# Helical contacts between a minibinder and a polyketide cyclase family protein

The target is a Streptosporangiaceae protein of the polyketide cyclase / dehydrase and lipid transport family, or possibly one domain of it.

Target sequence: MGGREHHGTRALGALAEVAFGTASDLTRLDRWLPEGISAVPADGDAVTVRWRAGDREGETRCTVSVVPERLRLEWRAEGPAGASGWLEVGENGAGSSRVEVCLRTAGGGPGEETVDELLEQALRNLDREVGENFTAG

Starting minibinder, 64 residues: QKKYPAAFHFLFTVFVLIQYGELDEEAAELRRKALEALKKEDIEKYKKYLLRFFEVIEERRRAN

Here is the predicted structure of the unmutated complex.
């Protein structure tokens, strides 16, 4: 018993594999990070987030695993904090799907409503992105 | 041609920020501002606050 879980779910108007492909696009992760911060591959599934500002620099290591046969994406921070998350897409019939996401914090983190709001926003962004990718432009 | 962060990039950024559990007031405020900017899809402010957040985190570590 250590930490809090934040869950989100949303129906999507695309096939599960299409929605998962959109949700799990790990390319260009560094394009959304400021200059001086990068996410670089490490051994196995690990990703190292490095940052530099002036003479300061630091890094954080996260494991990011893609399990395509389960339409599932998992990530986990290394270290005692124990933060983790996952995203999974399932079939919802009639050419639609349902995404579920969970973020687990180490406890004593930000207010629940802020994280929950951001999960909902991320799923709305996925819904918009899936709609844009699904329509032939 | 994306106008906003892809869903995973959004979630990964939130995850990176929340993995820092206990924060002093300055770092916590910067995290809040970065997350609010991300929610509003204000990418320039988001990048500014995220970078500043990491600067403060490292300053705190070096002050030990």
């Amino acid at each position: 018993m250590g930490g809090r879980e934040h869950h989100g779910t949303r129906a999507l108007g695309a096939l599960a594999e299409v929605a998962f492909g959109t949700a799990s696009d790990l390319t260009r992760l560094d394009r959304w990070l400021p200059e001086g911060i990068s996410a670089v591959p490490a051994d196995g599934d690990a990703v190292t987030v490095r940052w530099r500002a002036g003479d300061r620099e630091g890094e954080t290591r996260c494991t990011v695993s893609v399990v395509p046969e389960r339409l599932r994406l998992e990530w986990r921070a290394e270290g005692p904090a124990g933060a983790s998350g996952w995203l999974e897409v399932g079939e919802n019939g009639a050419g639609s799907s349902r995404v579920e996401v969970c973020l687990r914090t180490a406890g004593g983190g930000p207010g629940e409503e802020t994280v929950d709001e951001l999960l909902e926003q991320a799923l709305r962004n996925l819904d918009r992105e899936v709609g844009e990718n699904f329509t032939a432009g | 041609q994306k106008k906003y962060p892809a869903a995973f990039h959004f979630l990964f950024t939130v995850f990176v920020l929340i993995q820092y559990g206990e924060l002093d007031e300055e770092a916590a405020e910067l995290r809040r501002k970065a997350l609010e900017a991300l929610k509003k899809e204000d990418i320039e402010k988001y990048k500014k606050y995220l970078l500043r957040f990491f600067e403060v985190i490292e300053e705190r570590r070096r002050a030990n």

The site combines strands, including target Cys62 and Trp75, with a helix that carries Leu118, Gln121 and Glu129 and a loop around Trp32. The binder's first helix lies against both the strands and that helix. Its second helix passes target Leu118, and its third runs from target Trp32 toward Trp51 and Arg56.

All structures and outcomes here are computed predictions, untested by experiment. Each candidate is made from the best design so far, the current lead, and compared with it.

## The first helix and the target's strands

The first candidate carries H9E and Q19Y, both in the first helix. Binder His9 lies against target Leu29 and Trp32, hydrogen bonding to Trp32 and the Asp25 backbone, while binder Gln19 touches target Ala77. Predicted binding is reduced. The candidate cannot be placed reliably on the target, so there are no new contacts to explain the result.

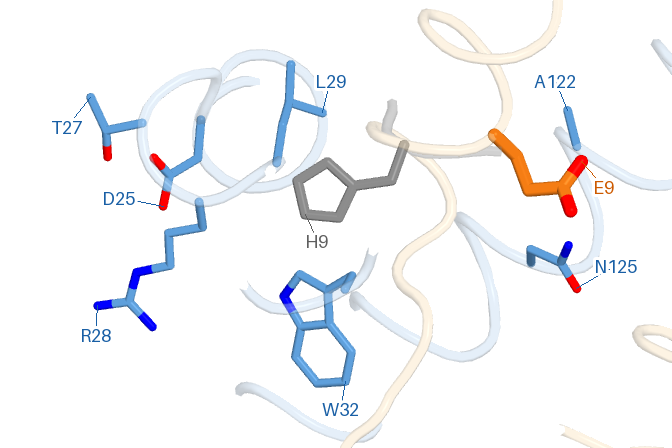
H9E near target Asp25, Leu29 and Trp32, with the old side chain in gray, the new one in orange and target residues in blue. Throughout, dashed lines are the polar contacts of just the one model drawn; some don't hold up in repeat predictions, and the text doesn't count them.

F15D comes with R31K. Binder Phe15 rests on a broad patch formed by target Cys62, Trp75, Arg76, Ala77, Ala83 and Ser84, whereas Arg31, in the binder's second helix, only grazes target Gly109 and Pro110. This candidate is predicted to bind more weakly, and its position is uncertain. The cost of burying a carboxylate where a phenyl ring sat is a likely contributor.

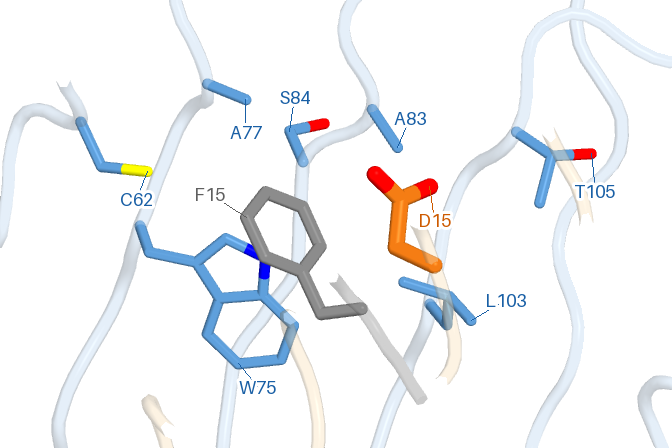
F15D among target Cys62, Trp75, Ala77 and Ala83.

F15S puts a small, neutral side chain at the same patch. Its partner, F54Q, replaces a third-helix ring that touches target Ile37 and Trp51. The pair is predicted to diminish binding, and no dependable arrangement emerges. Both substitutions trade aromatic surface for polar groups, so either could be responsible.

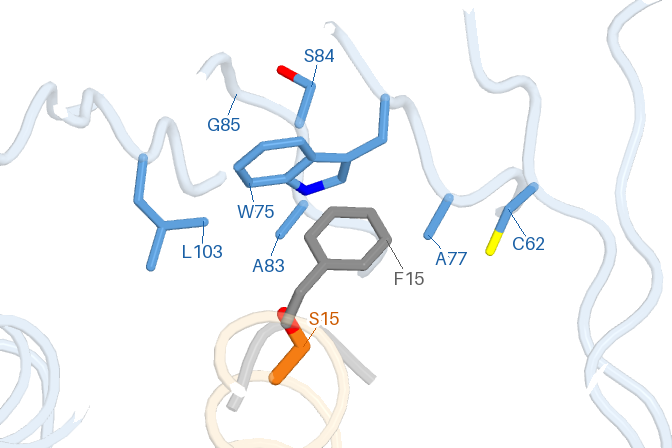
F15S beside target Cys62, Trp75, Ala83 and Ser84.

F15L is combined with E41D, which shortens a binder loop residue that hydrogen bonds to target Gln121 and forms a salt bridge with Arg128. The candidate is inferior by the score, again without a reliable placement, and the starting design remains the lead. Aspartate, serine and leucine together suggest that position 15 needs a ring's size and shape as well as its hydrophobicity, although none is tested alone.

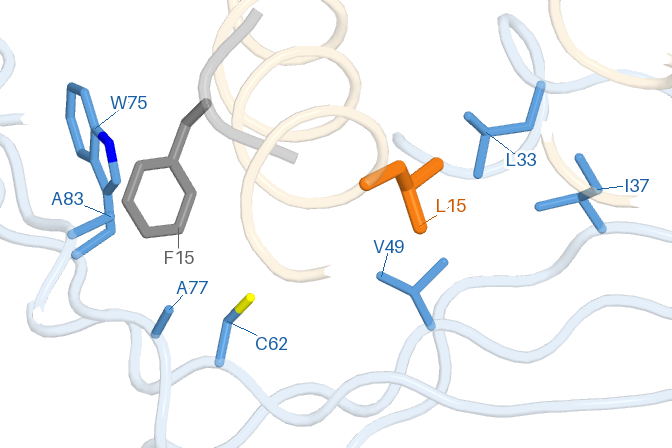
F15L, with the variant laid onto the earlier design's pose, near target Cys62, Trp75 and Ala77.

## The entrance to the first helix

A6S and F8S introduce two serines. Binder Ala6 makes only glancing contact with target Trp32 and Glu129, while binder Phe8 sits against target Leu26, Val64, Leu73 and Trp75. The candidate is predicted to bind much more tightly and becomes the current lead, carrying both substitutions forward.

Ser6 stays as peripheral as the alanine, but Ser8 hydrogen bonds to the backbone of target Asp25. Nearby, binder Pro5 gains a backbone hydrogen bond to target Asn125, and binder His9 exchanges target Leu29 for Leu33. Farther away, binder Tyr20 loses its hydrogen bond to target Thr60. The ring at position 8 may have crowded the site, with serine letting the helix settle, though Ser6 could share the credit.

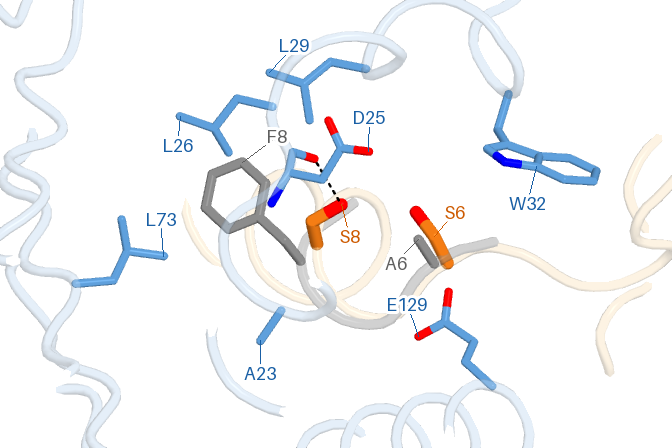
F8S and A6S with target Asp25, Leu26, Trp32 and Glu129.

## The surface around target Val115 and Leu118

I18L alters a first-helix residue that touches target Leu103, Thr105 and Pro110, and L35F enlarges a second-helix residue that meets target Leu118. Predicted binding is improved, and both substitutions join the lead. Leu18 now contacts target Thr105 and Val115, and Phe35 spans target Gly111 and Leu118. Binder Tyr20 regains its bond to target Thr60, and binder Phe54 adds a backbone hydrogen bond to target Trp51. The pair probably fits this largely nonpolar surface more closely.

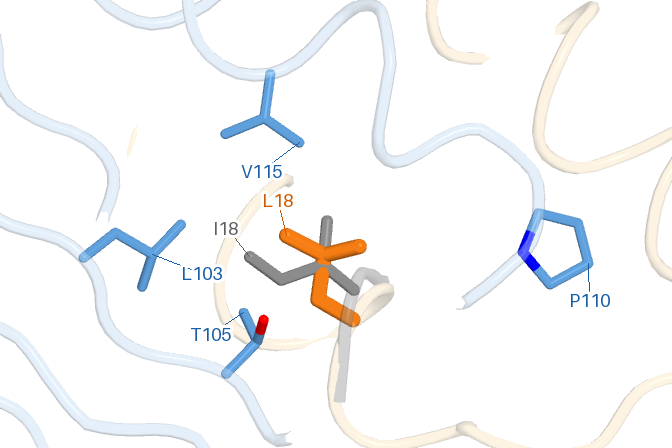
I18L among target Leu103, Thr105, Pro110 and Val115.

F35Q replaces the ring lying across target Gly111 and Leu118, while L50F enlarges a third-helix residue touching target Pro34. The candidate is far inferior by the score and has no trustworthy placement. A polar amide may cover Leu118 poorly, or the added ring may crowd Pro34.

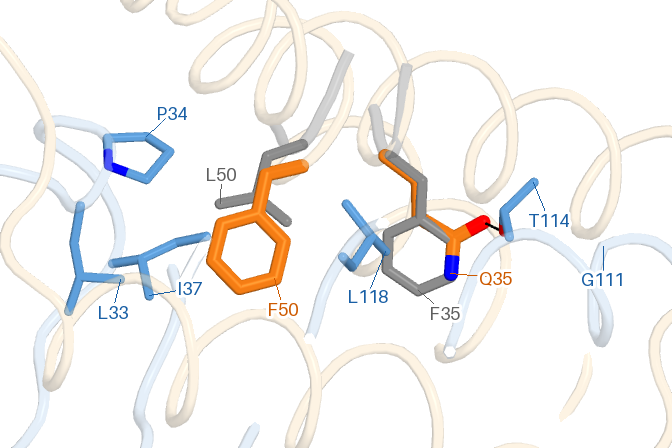
F35Q and L50F with target Pro34, Ile37, Gly111 and Leu118.

## The strand face around target Val49 and Trp51

F12V and Q19D both fall in the first helix. Binder Phe12 reaches target Leu29, Val47, Val49 and Cys62, and binder Gln19 lies against target Thr60 and Ala77. Together they are predicted to diminish binding. Val12 retains only Leu29, while Asp19 hydrogen bonds to the backbone of target Gly82 and Ala83. The new polar bonds apparently do not repay the lost hydrophobic contact.

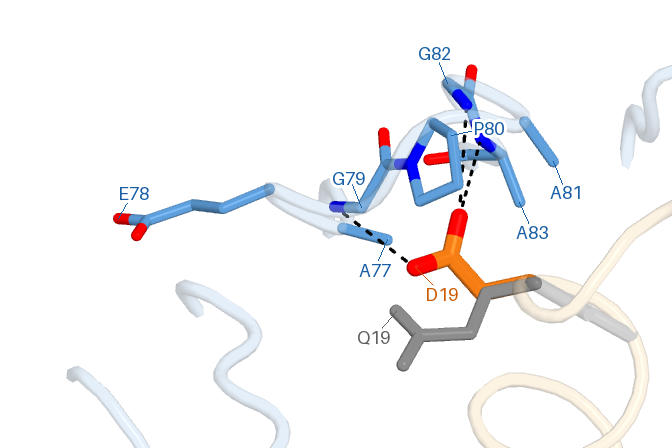
Q19D beside the target segment from Ala77 to Ala83.

In the third helix, I43V trims a residue that touches target Trp32, and F54Y adds a hydroxyl to the ring against target Ile37 and Trp51. Predicted binding is greatly reduced. Both side chains keep their partners, although position 54 loses its backbone hydrogen bond to Trp51. A hydroxyl may be costly in nonpolar surroundings, but the contacts do not explain so large a change.

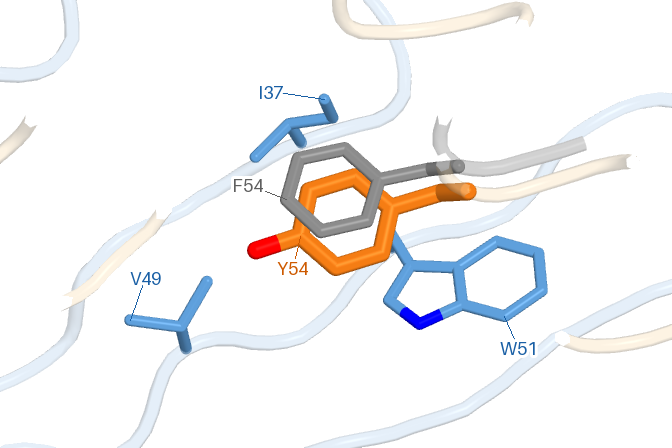
F54Y with target Ile37, Val49 and Trp51.

## The target helix from Gln121 to Glu132

F10R changes a first-helix ring that covers target Leu118, Gln121 and Ala122, and E58H changes a third-helix residue beside target Ala53. This candidate is predicted to bind more weakly. Arg10 hydrogen bonds to target Gln121 and touches Ala122 and Asn125 but leaves Leu118, while His58 bonds to target Trp51. Binder Tyr4 also loses its hold on target Glu129 and Glu132. A charged side chain may suit the nonpolar part of this helix poorly.

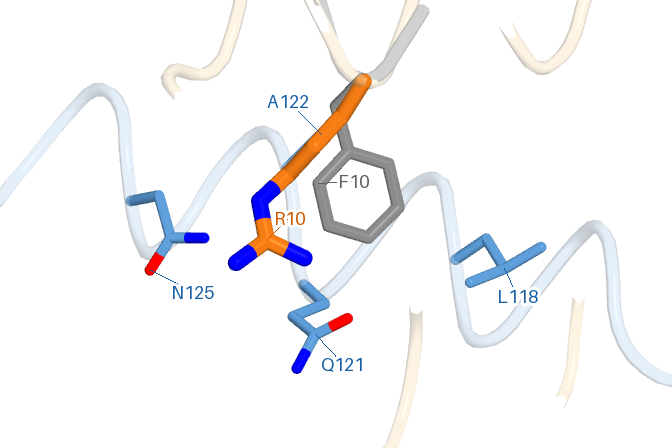
F10R facing target Leu118, Gln121, Ala122 and Asn125.

K2R and E41K alter charged loop residues. Binder Lys2 forms a salt bridge with target Glu129, and binder Glu41 pairs with target Arg128 while hydrogen bonding to Gln121 and Asn125. The substitutions are predicted to diminish binding sharply. Arg2 lies against target Trp32 with no salt bridge, and Lys41 gives up the hydrogen bonds and brings positive charge near Arg128. Lost polar contacts and added repulsion probably both contribute.

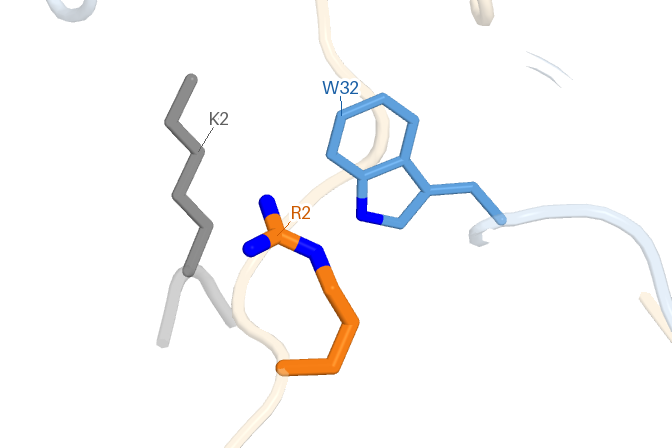
K2R beside target Trp32, with the old binder laid onto the new pose.

F10N and F12I replace two first-helix rings, the former against target Leu118, Gln121 and Ala122, the latter against target Leu29, Val47, Val49 and Cys62. The result is far inferior by the score. Asn10 touches only Ala122, and Ile12 meets target Leu29 and Trp75. Like valine, isoleucine seems too short to reach Val47 and Val49, though the smaller footprint at position 10 may matter too.

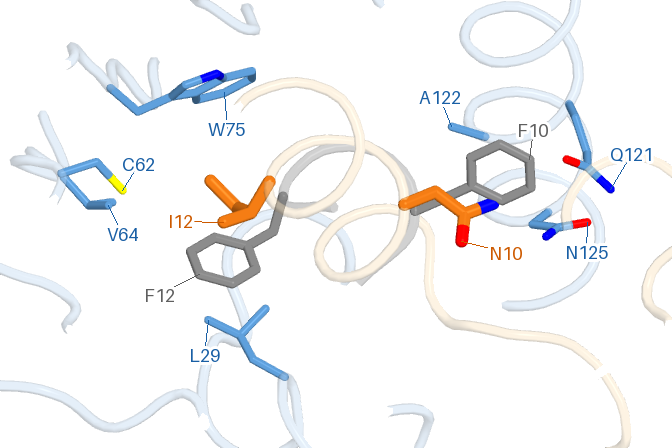
F12I and F10N with target Leu29, Cys62, Trp75 and Ala122.

## The rim at target Pro110 and Arg56

R31L and R62I remove two binder arginines. Arg31 hydrogen bonds to the backbone of target Pro110, and Arg62, in the third helix, sits against the like-charged target Arg56. Predicted binding is reduced. Leu31 and Ile62 still touch the same partners, but the hydrogen bond is gone. Its loss may outweigh any relief of repulsion at Arg56.

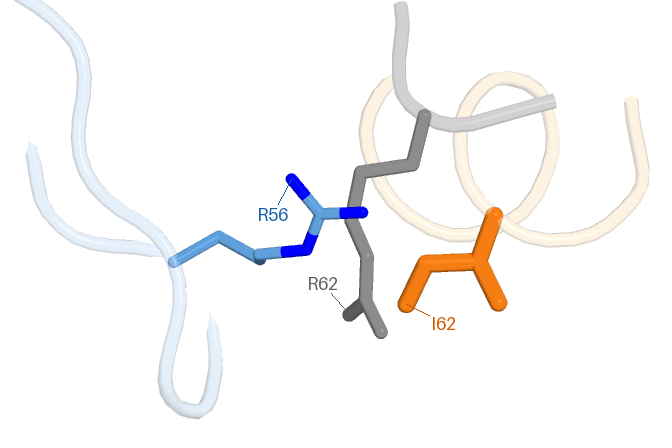
R62I next to target Arg56.

## The flanks at target Trp32 and Leu118

A7G removes a first-helix methyl group that touches target Leu126, and F10L replaces the ring over target Leu118, Gln121 and Ala122. The candidate is predicted to bind more weakly. Gly7 keeps a backbone hydrogen bond to target Glu129 but loses Leu126, and Leu10 no longer meets Leu118. Thinner packing is a plausible cause, and glycine may also loosen the helix.

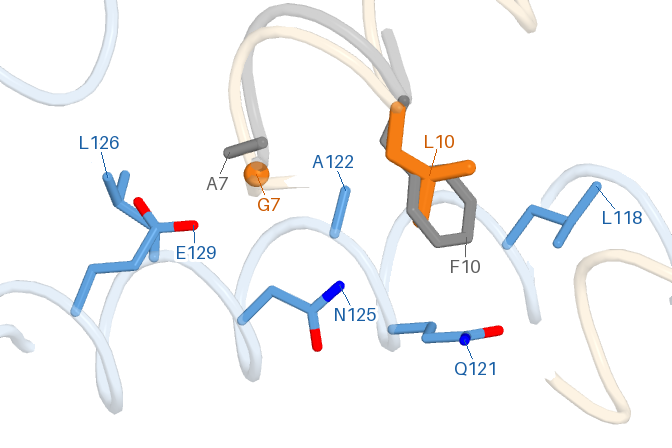
F10L and A7G along target Leu118, Ala122, Leu126 and Glu129.

R31N shortens the side chain bonded to the backbone of target Pro110, while K47M removes the charge from a third-helix residue lying along target Trp32, Leu33 and Pro34. Predicted binding is greatly reduced. The binder's position is too uncertain for contacts to show which substitution matters more.

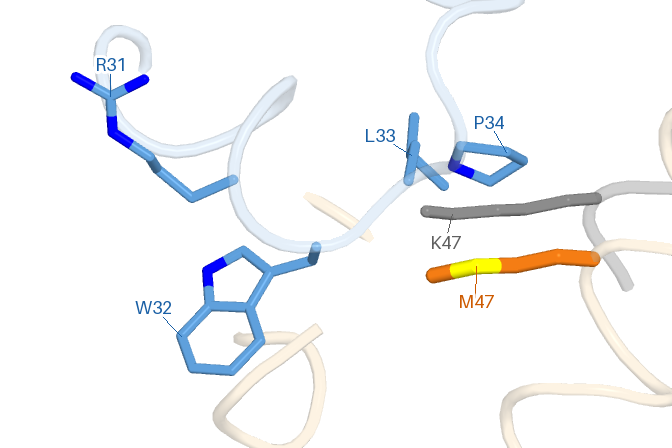
K47M beside target Trp32, Leu33 and Pro34.

P5F replaces a binder loop proline that touches target Trp32 and makes a backbone hydrogen bond to Asn125. It comes with F10I, at the ring covering target Leu118, Gln121 and Ala122. The pair is predicted to boost binding, and both substitutions pass into the current lead.

Phe5 and Ile10 keep all those contacts. Binder Ala7 gains target Ala122 and binder Leu38 gains target Leu118 and Gln121, although binder Glu41 loses its salt bridge and binder Phe12 leaves target Cys62. Unlike arginine, asparagine and leucine, isoleucine at position 10 stays in touch with Leu118. That may help, as may an aromatic neighbor for Trp32, but the two effects cannot be separated.

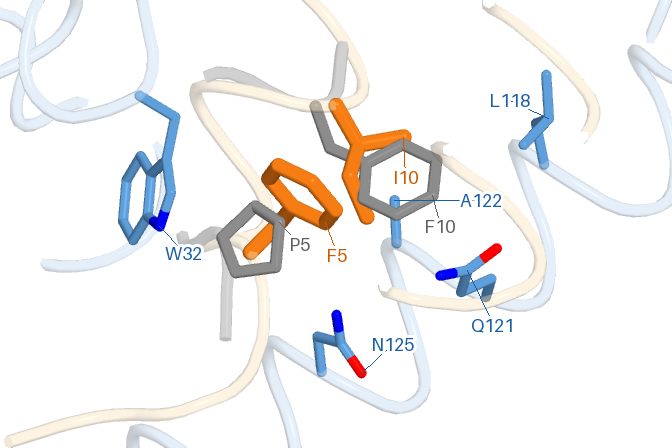
F10I and P5F with target Trp32, Leu118, Ala122 and Asn125.

F35W enlarges the ring that now touches target Gly111, Thr114 and Leu118, and R62N removes the binder's positive charge beside target Arg56. The candidate is inferior by the score. Trp35 exchanges Gly111 for target Val115, Asn62 scarcely reaches Arg56, and binder Lys39 loses a backbone hydrogen bond to target Gln121. The indole may shift the second helix, or the lost contact at Arg56 may count.

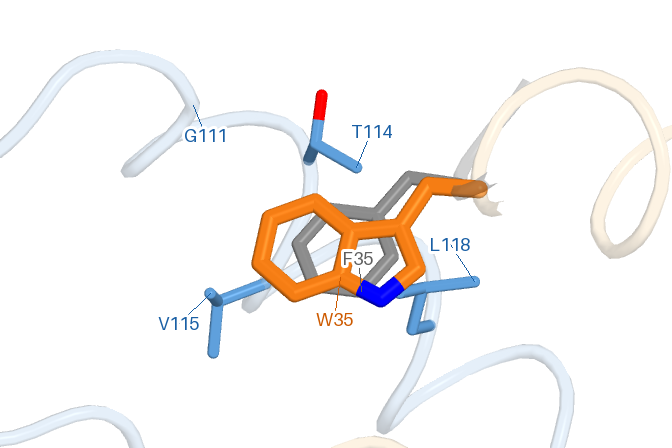
F35W among target Gly111, Thr114, Val115 and Leu118.

## The interface as a whole

The best design carries P5F, A6S, F8S, F10I, I18L and L35F. It is predicted to bind much more tightly than the start, and its interface is modelled with confidence.

Its sequence: QKKYFSASHILFTVFVLLQYGELDEEAAELRRKAFEALKKEDIEKYKKYLLRFFEVIEERRRAN

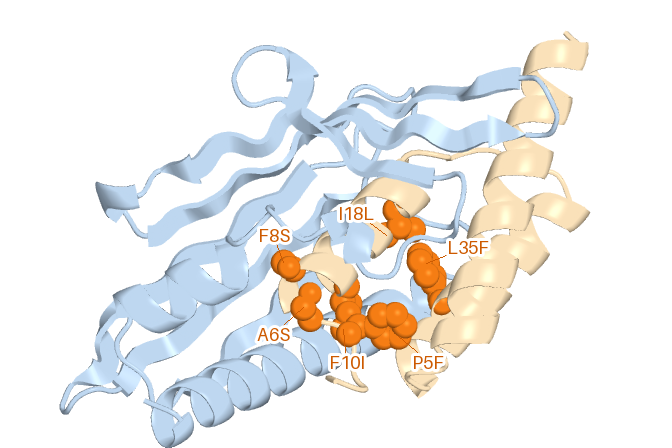
The whole final complex, with the target in pale blue, the binder in pale orange and side chains that differ from the start as orange spheres.

Because substitutions come in pairs, preferences at single positions are inferences. The predictions favor a first helix anchored by phenylalanines, with Phe12 against target Val47 and Val49 and Phe15 on the patch around target Trp75. They favor a small polar residue at position 8, near the backbone of target Asp25. Along the target helix from Val115 to Leu126, they favor the fitted nonpolar side chains of binder Ala7, Ile10, Leu18 and Phe35.

Around this core, the favored design sets Phe5, His9 and Lys47 against target Trp32, and Phe54 against target Ile37 and Trp51. Its polar contacts include binder Lys2 with target Glu129, binder Arg31 with the backbone of target Pro110, and binder Glu41 with target Gln121 and Asn125.

The predictions disfavor smaller side chains at binder positions 12 and 15, a bulky ring at 8, polar groups at 10, 35 or 54, tryptophan at 35, and positive charge at 41. In these models, added hydrogen bonds do not make up for lost hydrophobic fit at positions 10 and 12.